The target is deoxynucleoside kinase from Drosophila melanogaster.

Target sequence: MAEAASCARKGTKYAEGTQPFTVLIEGNIGSGKTTYLNHFEKYKNDICLLTEPVEKWRNVNGVNLLELMYKDPKKWAMPFQSYVTLTMLQSHTAPTNKKLKIMERSIFSARYCFVENMRRNGSLEQGMYNTLEEWYKFIEESIHVQADLIIYLRTSPEVAYERIRQRARSEESCVPLKYLQELHELHEDWLIHQRRPQSCKVLVLDADLNLENIGTEYQRSESSIFDAISSNQQPSPVLVSPSKRQRVAR

Starting minibinder: MEVTPEEREELRRLLRELREVVDPEDREAARRVVRILYWLMGGDFAGFLEALKAYVEKQKRAKRARQ

The predicted pose of the binder on its target:
């Protein structure tokens, strides 16, 4: 039996409205989220790292909903987006004793980018869209979804297109540039132009550049910066310079 | 380009605040989180300071909720 609530302050073992500091990694299809997140695998014992649950979408009791959605979106967009929302909520609410949670995407990108695009392109008939929006409203009012920071891997559609052609999932092998342009504009509307509700700060990384290089530029100064937390000594005198400007969506 | 003196002082302030609000048994875990936030920002030191500020504020809120 679980201990009394008076002992809960030692950790995040319970999901009683206590999620750790939560970072959402957002960006278009092909923005390099997987390459970016690979840099954090070395921290897997320190963080709760939840990648996009694509394997769940490929196997819904033997059914590949991702494939069906791409082959016949008018028929399958609604079941697919319903399942995406469920699996994202599972990730958002997953209990952990780790002090940092990093999620690849969120219910926010599902709602504001993918469902909205399907409404615009006719894949979701009005009754289906309205039904999904009523579910999103209920979720928003009833379930605490922790989000403390969004990191937007901002990528031009042309760069995303080339990355998909090199590393695409088999279901995405035929994704046209126009689809990426549409999704790009929806990410821009949400994260840069603030045309959707914002619950947390958005920090923008220019992901047209090689994300592997960005990650490695700062590895060698890492340990000297962080000694100050655990000791009485001064912070390291040397820090690696920033190489990019950042825009914050407000 | 180097971190400015103002940014170094802001980092020191935020790390001091963090140490004050985090229980002693959790300080090593907090240190690791700060390290990961630094690396998440990919060279954007101003962005790192903003992420760290958000983290510190969440720890302050969590401490008040436990009290």
């Amino acid at each position: 039996m679980a201990e009394a609530a008076s002992c809960a302050r030692k950790g995040t073992k319970y999901a009683e409205g206590t999620q750790p500091f939560t970072v959402l990694i957002e960006g278009n299809i092909g923005s390099g989220k997987t390459t970016y997140l690979n840099h954090f695998e070395k921290y897997k014992n320190d963080i709760c790292l939840l990648t996009e649950p694509v394997e769940k979408w490929r196997n819904v009791n033997g059914v590949n909903l991702l494939e069906l959605m791409y082959k016949d979106p008018k028929k399958w967009a609604m079941p697919f987006q319903s399942y995406v929302t469920l699996t994202m909520l599972q990730s958002h609410t997953a209990p952990t004793n780790k002090k940092l949670k990093i999620m690849e995407r969120s219910i926010f990108s599902a709602r504001y980018c993918f469902v909205e695009n399907m409404r615009r392109n006719g894949s979701l008939e009005q009754g289906m869209y309205n039904t999904l929006e009523e579910w999103y409203k209920f979720i928003e009012e009833s379930i605490h979804v922790q989000a403390d920071l969004i990191i937007y891997l901002r990528t031009s559609p042309e760069v995303a297109y080339e990355r998909i052609r090199q590393r695409a999932r088999s279901e995405e092998s035929c994704v046209p540039l126009k689809y990426l342009q549409e999704l790009h504009e929806l990410h821009e509307d949400w994260l840069i132009h603030q045309r959707r509700p914002q619950s947390c700060k958005v920090l923008v990384l220019d992901a047209d550049l090689n994300l592997e290089n960005i990650g490695t530029e700062y590895q060698r100064s890492e340990s000297s910066i962080f000694d100050a937390i655990s000791s009485n000594q001064q912070p390291s005198p040397v820090l690696v310079s920033p190489s990019k400007r950042q825009r914050v969506a407000r | 380009m180097e971190v400015t003196p103002e940014e170094r002082e802001e980092l020191r302030r935020l790390l001091r605040e963090l140490r004050e609000v985090v229980d002693p048994e959790d300080r090593e875990a907090a240190r690791r989180v700060v390290r990961i936030l630094y690396w998440l920002m990919g060279g954007d030191f101003a962005g790192f300071l903003e992420a760290l500020k958000a983290y510190v504020e969440k720890q302050k809120r969590a401490k008040r909720a436990r009290q």

All structures and changes in binding described here are computed predictions, not measurements.

Round 1 tests R12M/K58I against the starting design, our first reference. Owing to these substitutions, the modelled complex weakens. Binder I58 still lies against target F21 and D148, but cannot make the lysine's hydrogen bond to the Q19 backbone. Binder position 12 loses target P235 and the pose shifts, so neither substitution can be blamed alone.

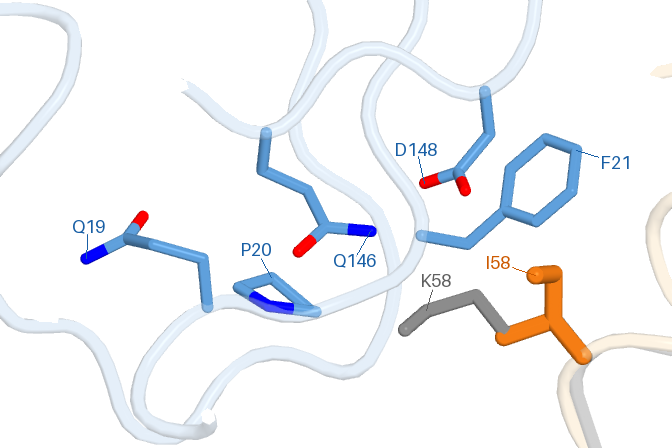
K58I beside target Q19, F21 and D148, with the old side chain gray, the new one orange and target residues blue. In every panel, a dashed line is a polar contact in that particular model; the text counts only contacts that most of the models share.

In round 2, R19K/R31M/Y38F makes predicted binding weaker. In the binder's second helix, R31 rests on target F226 and I229 and hydrogen-bonds to S230, whereas M31, like K19, finds no lasting partner. Binder F38 keeps target F226 in a shifted pose. The lost arginine contacts are one plausible cause.

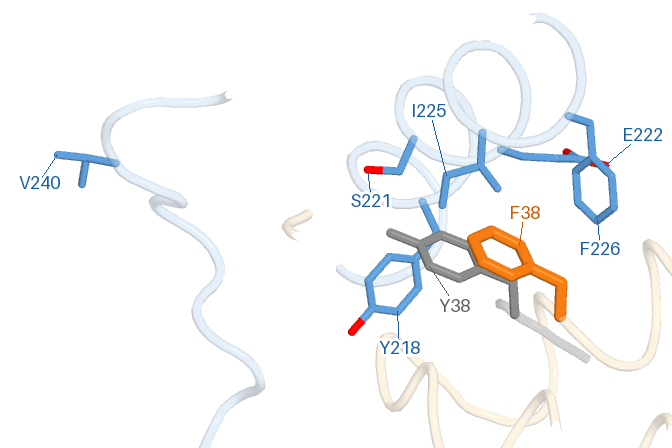
Y38F among target Y218, S221, E222, I225 and F226.

In round 3, predicted binding after R32I/R35L/Y55W is far worse than that of the reference. Binder R32 and R35 form salt bridges with target D46 and E222, which hydrophobic replacements cannot do. That may explain the drop, but the variant cannot be placed reliably.

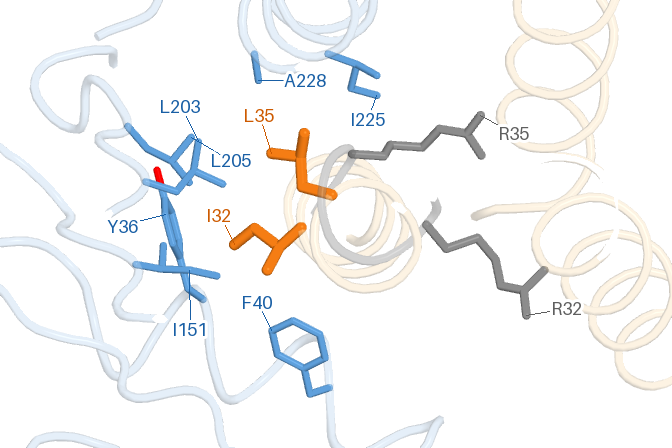
R35L and R32I, shown with target Y36, F40, I151 and L203.

Round 4 brings I36F/W39K. Relative to the reference, it gives a better predicted binder and is carried forward. Binder F36 sits against target Y43, I47 and L100. Binder K39 gives up most of the tryptophan's broad contact, but keeps target Y43 and forms a salt bridge with E222. Charge pairing may matter more here than bulk, though the substitutions are not tested separately.

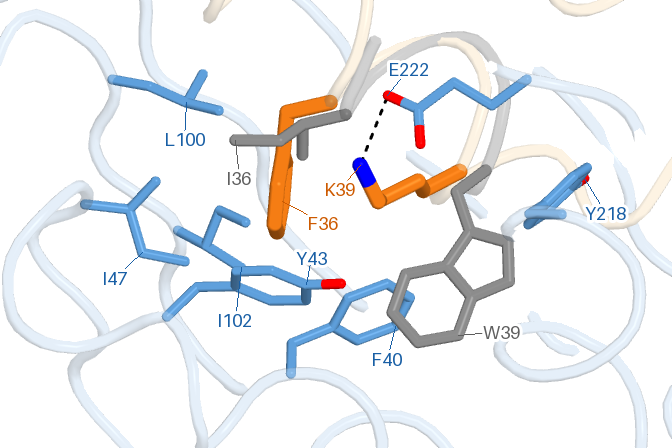
W39K and I36F near target Y43, I47, L100 and E222.

In round 5, A54V/Y55F raises predicted binding, and the variant becomes the reference. Both positions lie in the binder's third helix and stay on target F21. The larger V54 also reaches target K201, while F55 keeps an aromatic ring without the hydroxyl. Fuller hydrophobic packing is a possible reason.

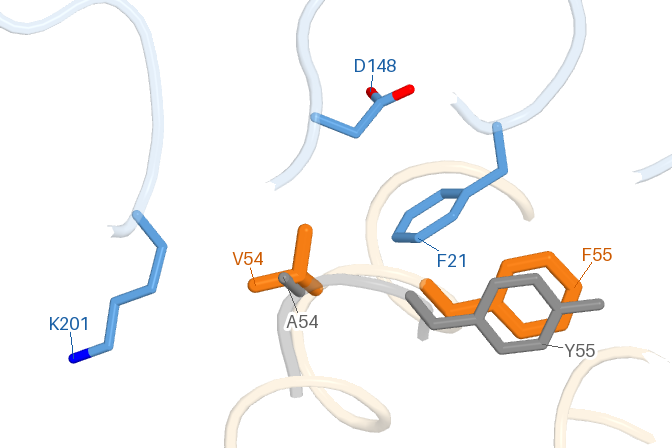
A54V and Y55F beside target F21, D148 and K201.

Round 6 tries V33L/L40W/G47F. As a result, much predicted affinity is lost, and no trustworthy pose remains. In the reference, binder L40 occupies a hydrophobic pocket formed by target V23, Y36, F40, I102 and I151, while binder V33 meets target K99 and G47 grazes target L203. All three replacements are larger, which suggests crowding.

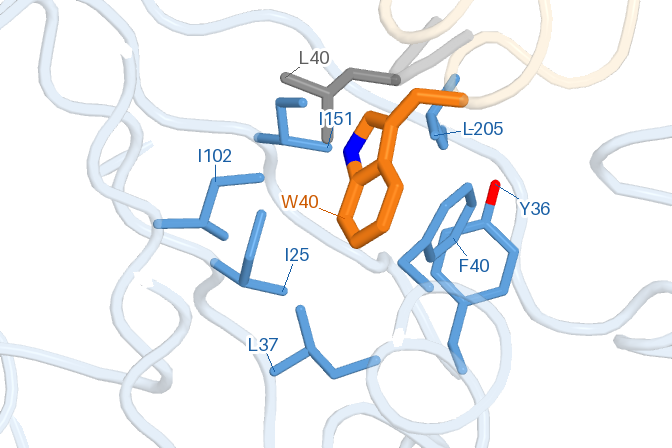
L40W with target Y36, F40, I102 and I151.

In round 7, owing to F36L/Y38F/K39P, the modelled complex weakens sharply, and its geometry is uncertain. Proline cannot replace the salt bridge from binder K39 to target E222. It also lacks the backbone NH that a helix relies on, so it may distort the segment that presents binder positions 36, 38 and 40.

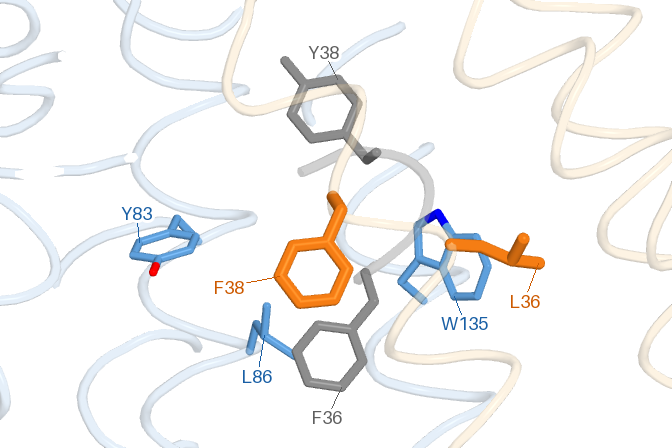
Y38F and F36L, with the old binder laid onto the new pose, near target Y83, L86 and W135.

In round 8, E2K/V54A/K58R makes predicted binding essentially no different, so the reference stands. Binder A54 loses target K201, while R58 keeps the salt bridge to target D148 and adds hydrogen bonds to the Q19 and P20 backbone. These effects may cancel, or both may be small. Binder position 2 has no stable partner either way.

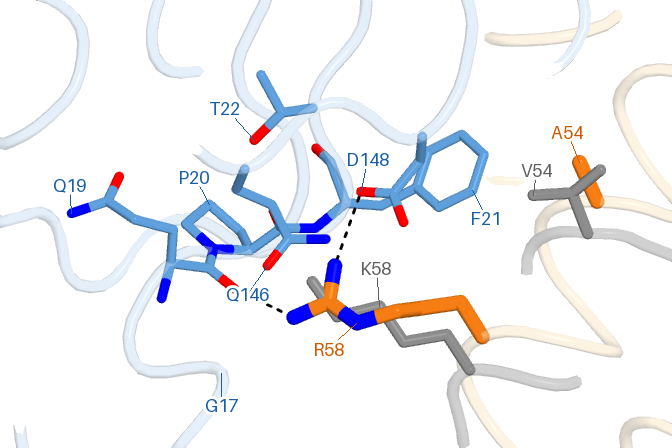
K58R and V54A near target Q19, P20, F21 and D148.

In round 9, computed binding after R12E/A29E is on par with that of the reference, which is retained. Binder E12 meets target I229 and hydrogen-bonds to N232, and binder E29 settles against target K99. Extra contacts need not bring a net gain, perhaps because charged groups must shed water to make them.

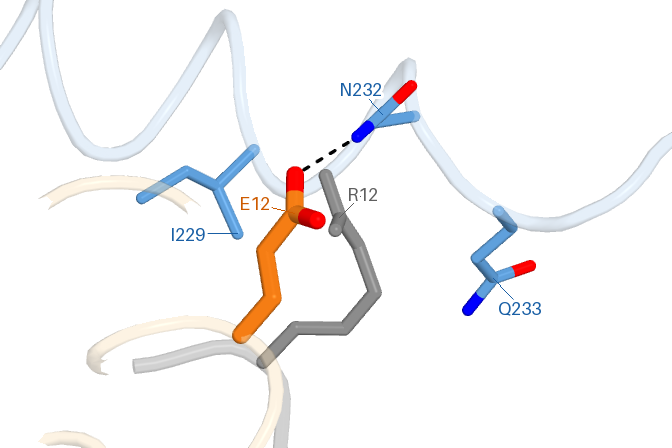
R12E beside target I229, N232 and Q233.

Round 10 introduces R8T/K39W. Relative to the reference, this makes a poorer predicted binder. Binder W39 touches target F40, Y43 and Q219, but offers E222 a hydrogen bond in place of a salt bridge. Together with round 4, this points to a preference for lysine, although binder T8, now against target P235, could contribute.

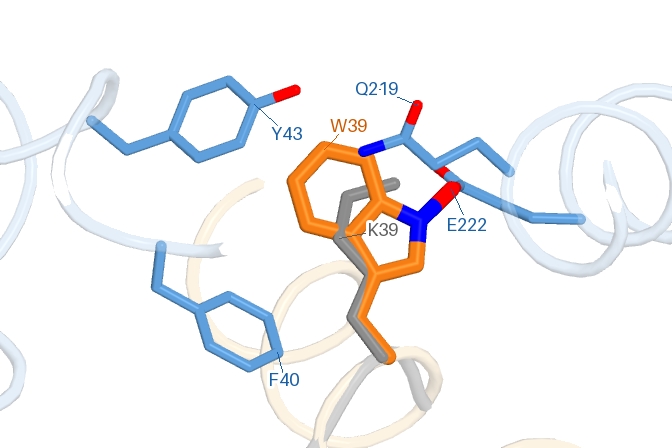
K39W among target F40, Y43, Q219 and E222.

In round 11, E2K/F55Y keeps modelled binding steady and is not adopted. Binder K2 makes no persistent contact, and either ring at position 55 lies on target F21. The hydroxyl therefore seems to matter little.

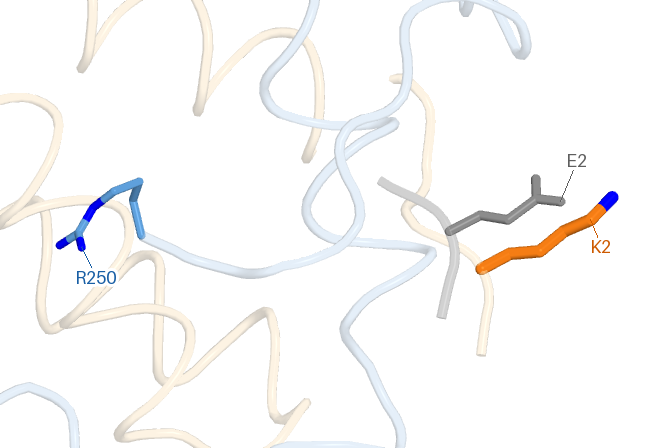
E2K shown with target R250.

In round 12, as a result of F36L/L40P, predicted affinity falls steeply. Binder L36 retains only target Y43. Binder P40 keeps target Y36 and F40 but no longer reaches V23, I102 or I151, and the pose shifts. An underfilled pocket and a proline-strained helix are both reasonable explanations.

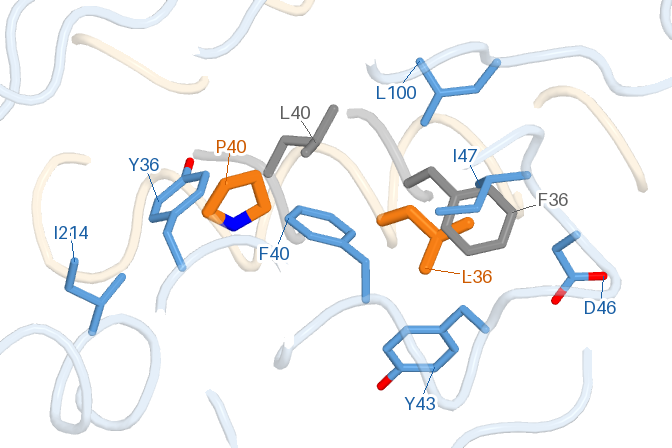
L40P and F36L near target Y36, F40, Y43 and L100.

Round 13 tests E2D/M41V, and owing to this pair the computed complex weakens. Binder M41 spans I151, L203 and L205 on the target's strands, whereas V41 reaches only L203. Since binder position 2 stays unengaged, the likelier cause is valine, which is shorter and less comfortable in a helix.

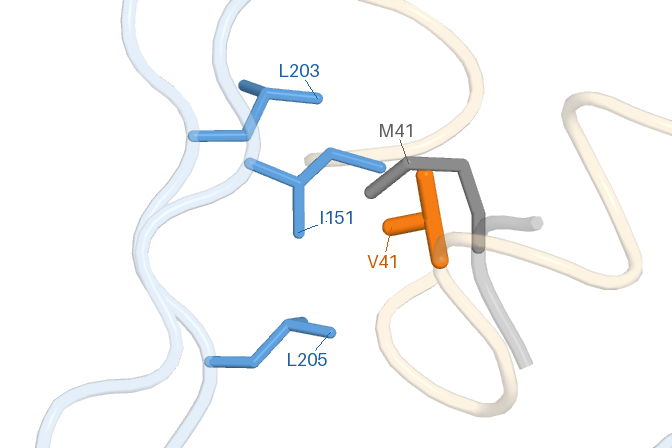
M41V beside target I151, L203 and L205.

In round 14, K53R/K58R makes no real difference to expected binding, and the reference stays. Binder position 53 has no steady partner before or after. As in round 8, binder R58 adds hydrogen bonds to the target backbone, yet lysine and arginine both pair with target D148 and appear interchangeable.

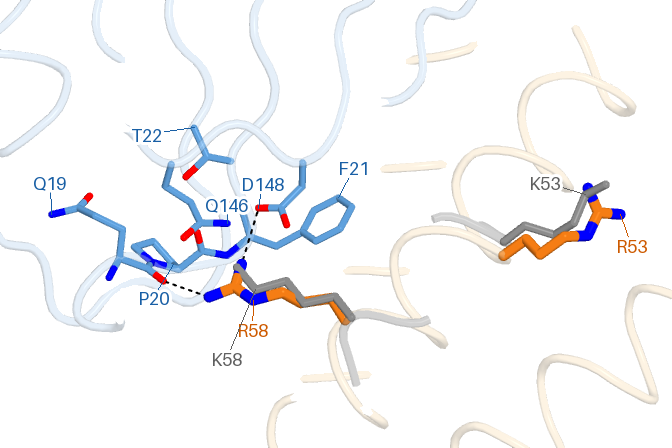
K58R and K53R, shown with target Q19, P20, F21 and D148.

In round 15, predicted binding after E2R/A29E/F36I is slightly better than that of the reference, and this variant takes its place. Binder I36 touches target F40 as well as Y43, I47 and L100. Binder E29 leans on target K99, R32 regains its salt bridge to target D46, and R2 remains free. No single substitution can be credited, but phenylalanine at 36 is evidently dispensable.

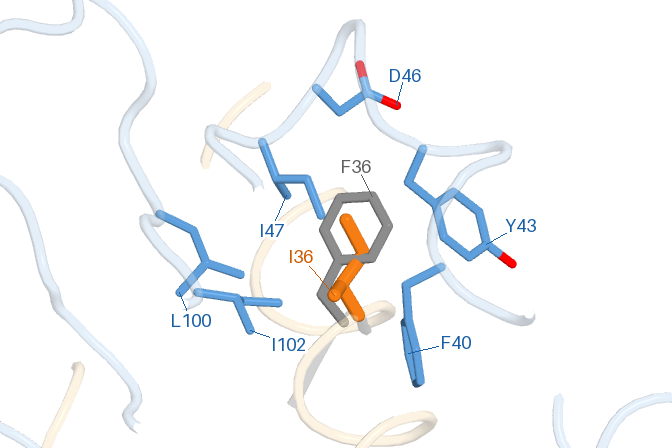
F36I among target F40, Y43, I47 and L100.

In round 16, R2M/E50K keeps predicted binding level and is not carried forward. Binder K50 loses the salt bridge to target K201 but still lies along K201 and L203, while binder M2 picks up P242 and Q246 in the target's tail. Either the bridge contributes little or the new contacts offset its loss.

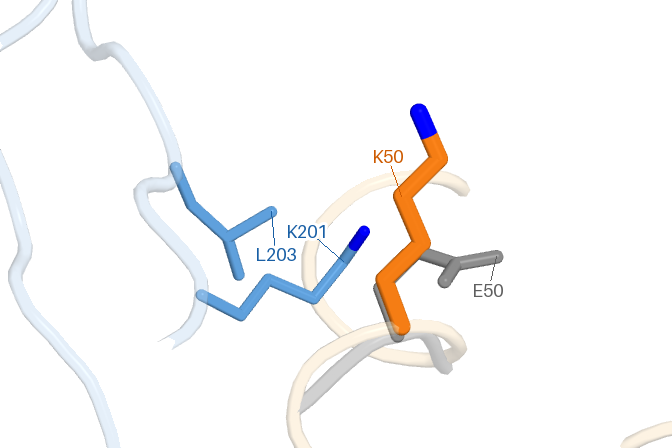
E50K beside target K201 and L203.

The best design overall is that of round 15. It carries E2R/A29E/W39K/A54V/Y55F, has a confidently modelled interface and is predicted to bind far better than the start.

Its sequence: MRVTPEEREELRRLLRELREVVDPEDREEARRVVRILYKLMGGDFAGFLEALKVFVEKQKRAKRARQ

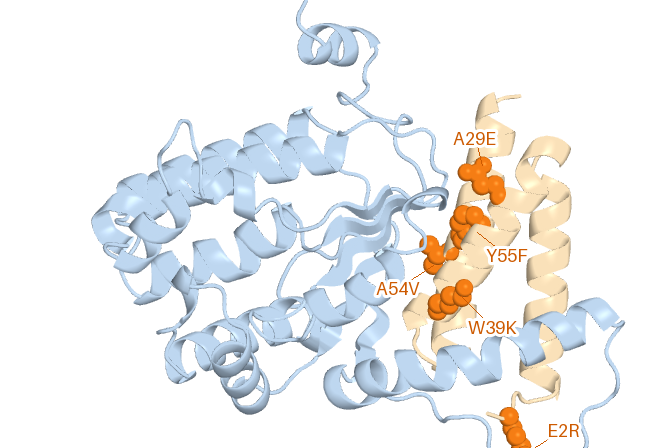
The whole final complex, with the target pale blue, the binder pale orange and side chains that differ from the start as orange spheres.

The predictions favor a binder whose second helix carries the interface with well-fitted hydrophobic side chains. These are isoleucine or phenylalanine at 36 against target Y43, I47 and L100, leucine at 40 in the pocket around target Y36, F40 and I102, and methionine at 41 across the target's strands. Binder Y38 covers target I225 and F226. Around this core they favor positive charge, with binder R32 facing target D46, and binder R35 and K39 facing target E222.

On the third helix, the models favor a small hydrophobic residue at 54 and phenylalanine or tyrosine at 55, both on target F21, plus lysine or arginine at 58 for target D148. Binder positions 2 and 53 appear tolerant. With the caution that substitutions are tested only in groups, the predictions argue against proline in the second helix, extra bulk around 40, a short side chain at 41, and hydrophobic replacements for the arginines at 31, 32 and 35.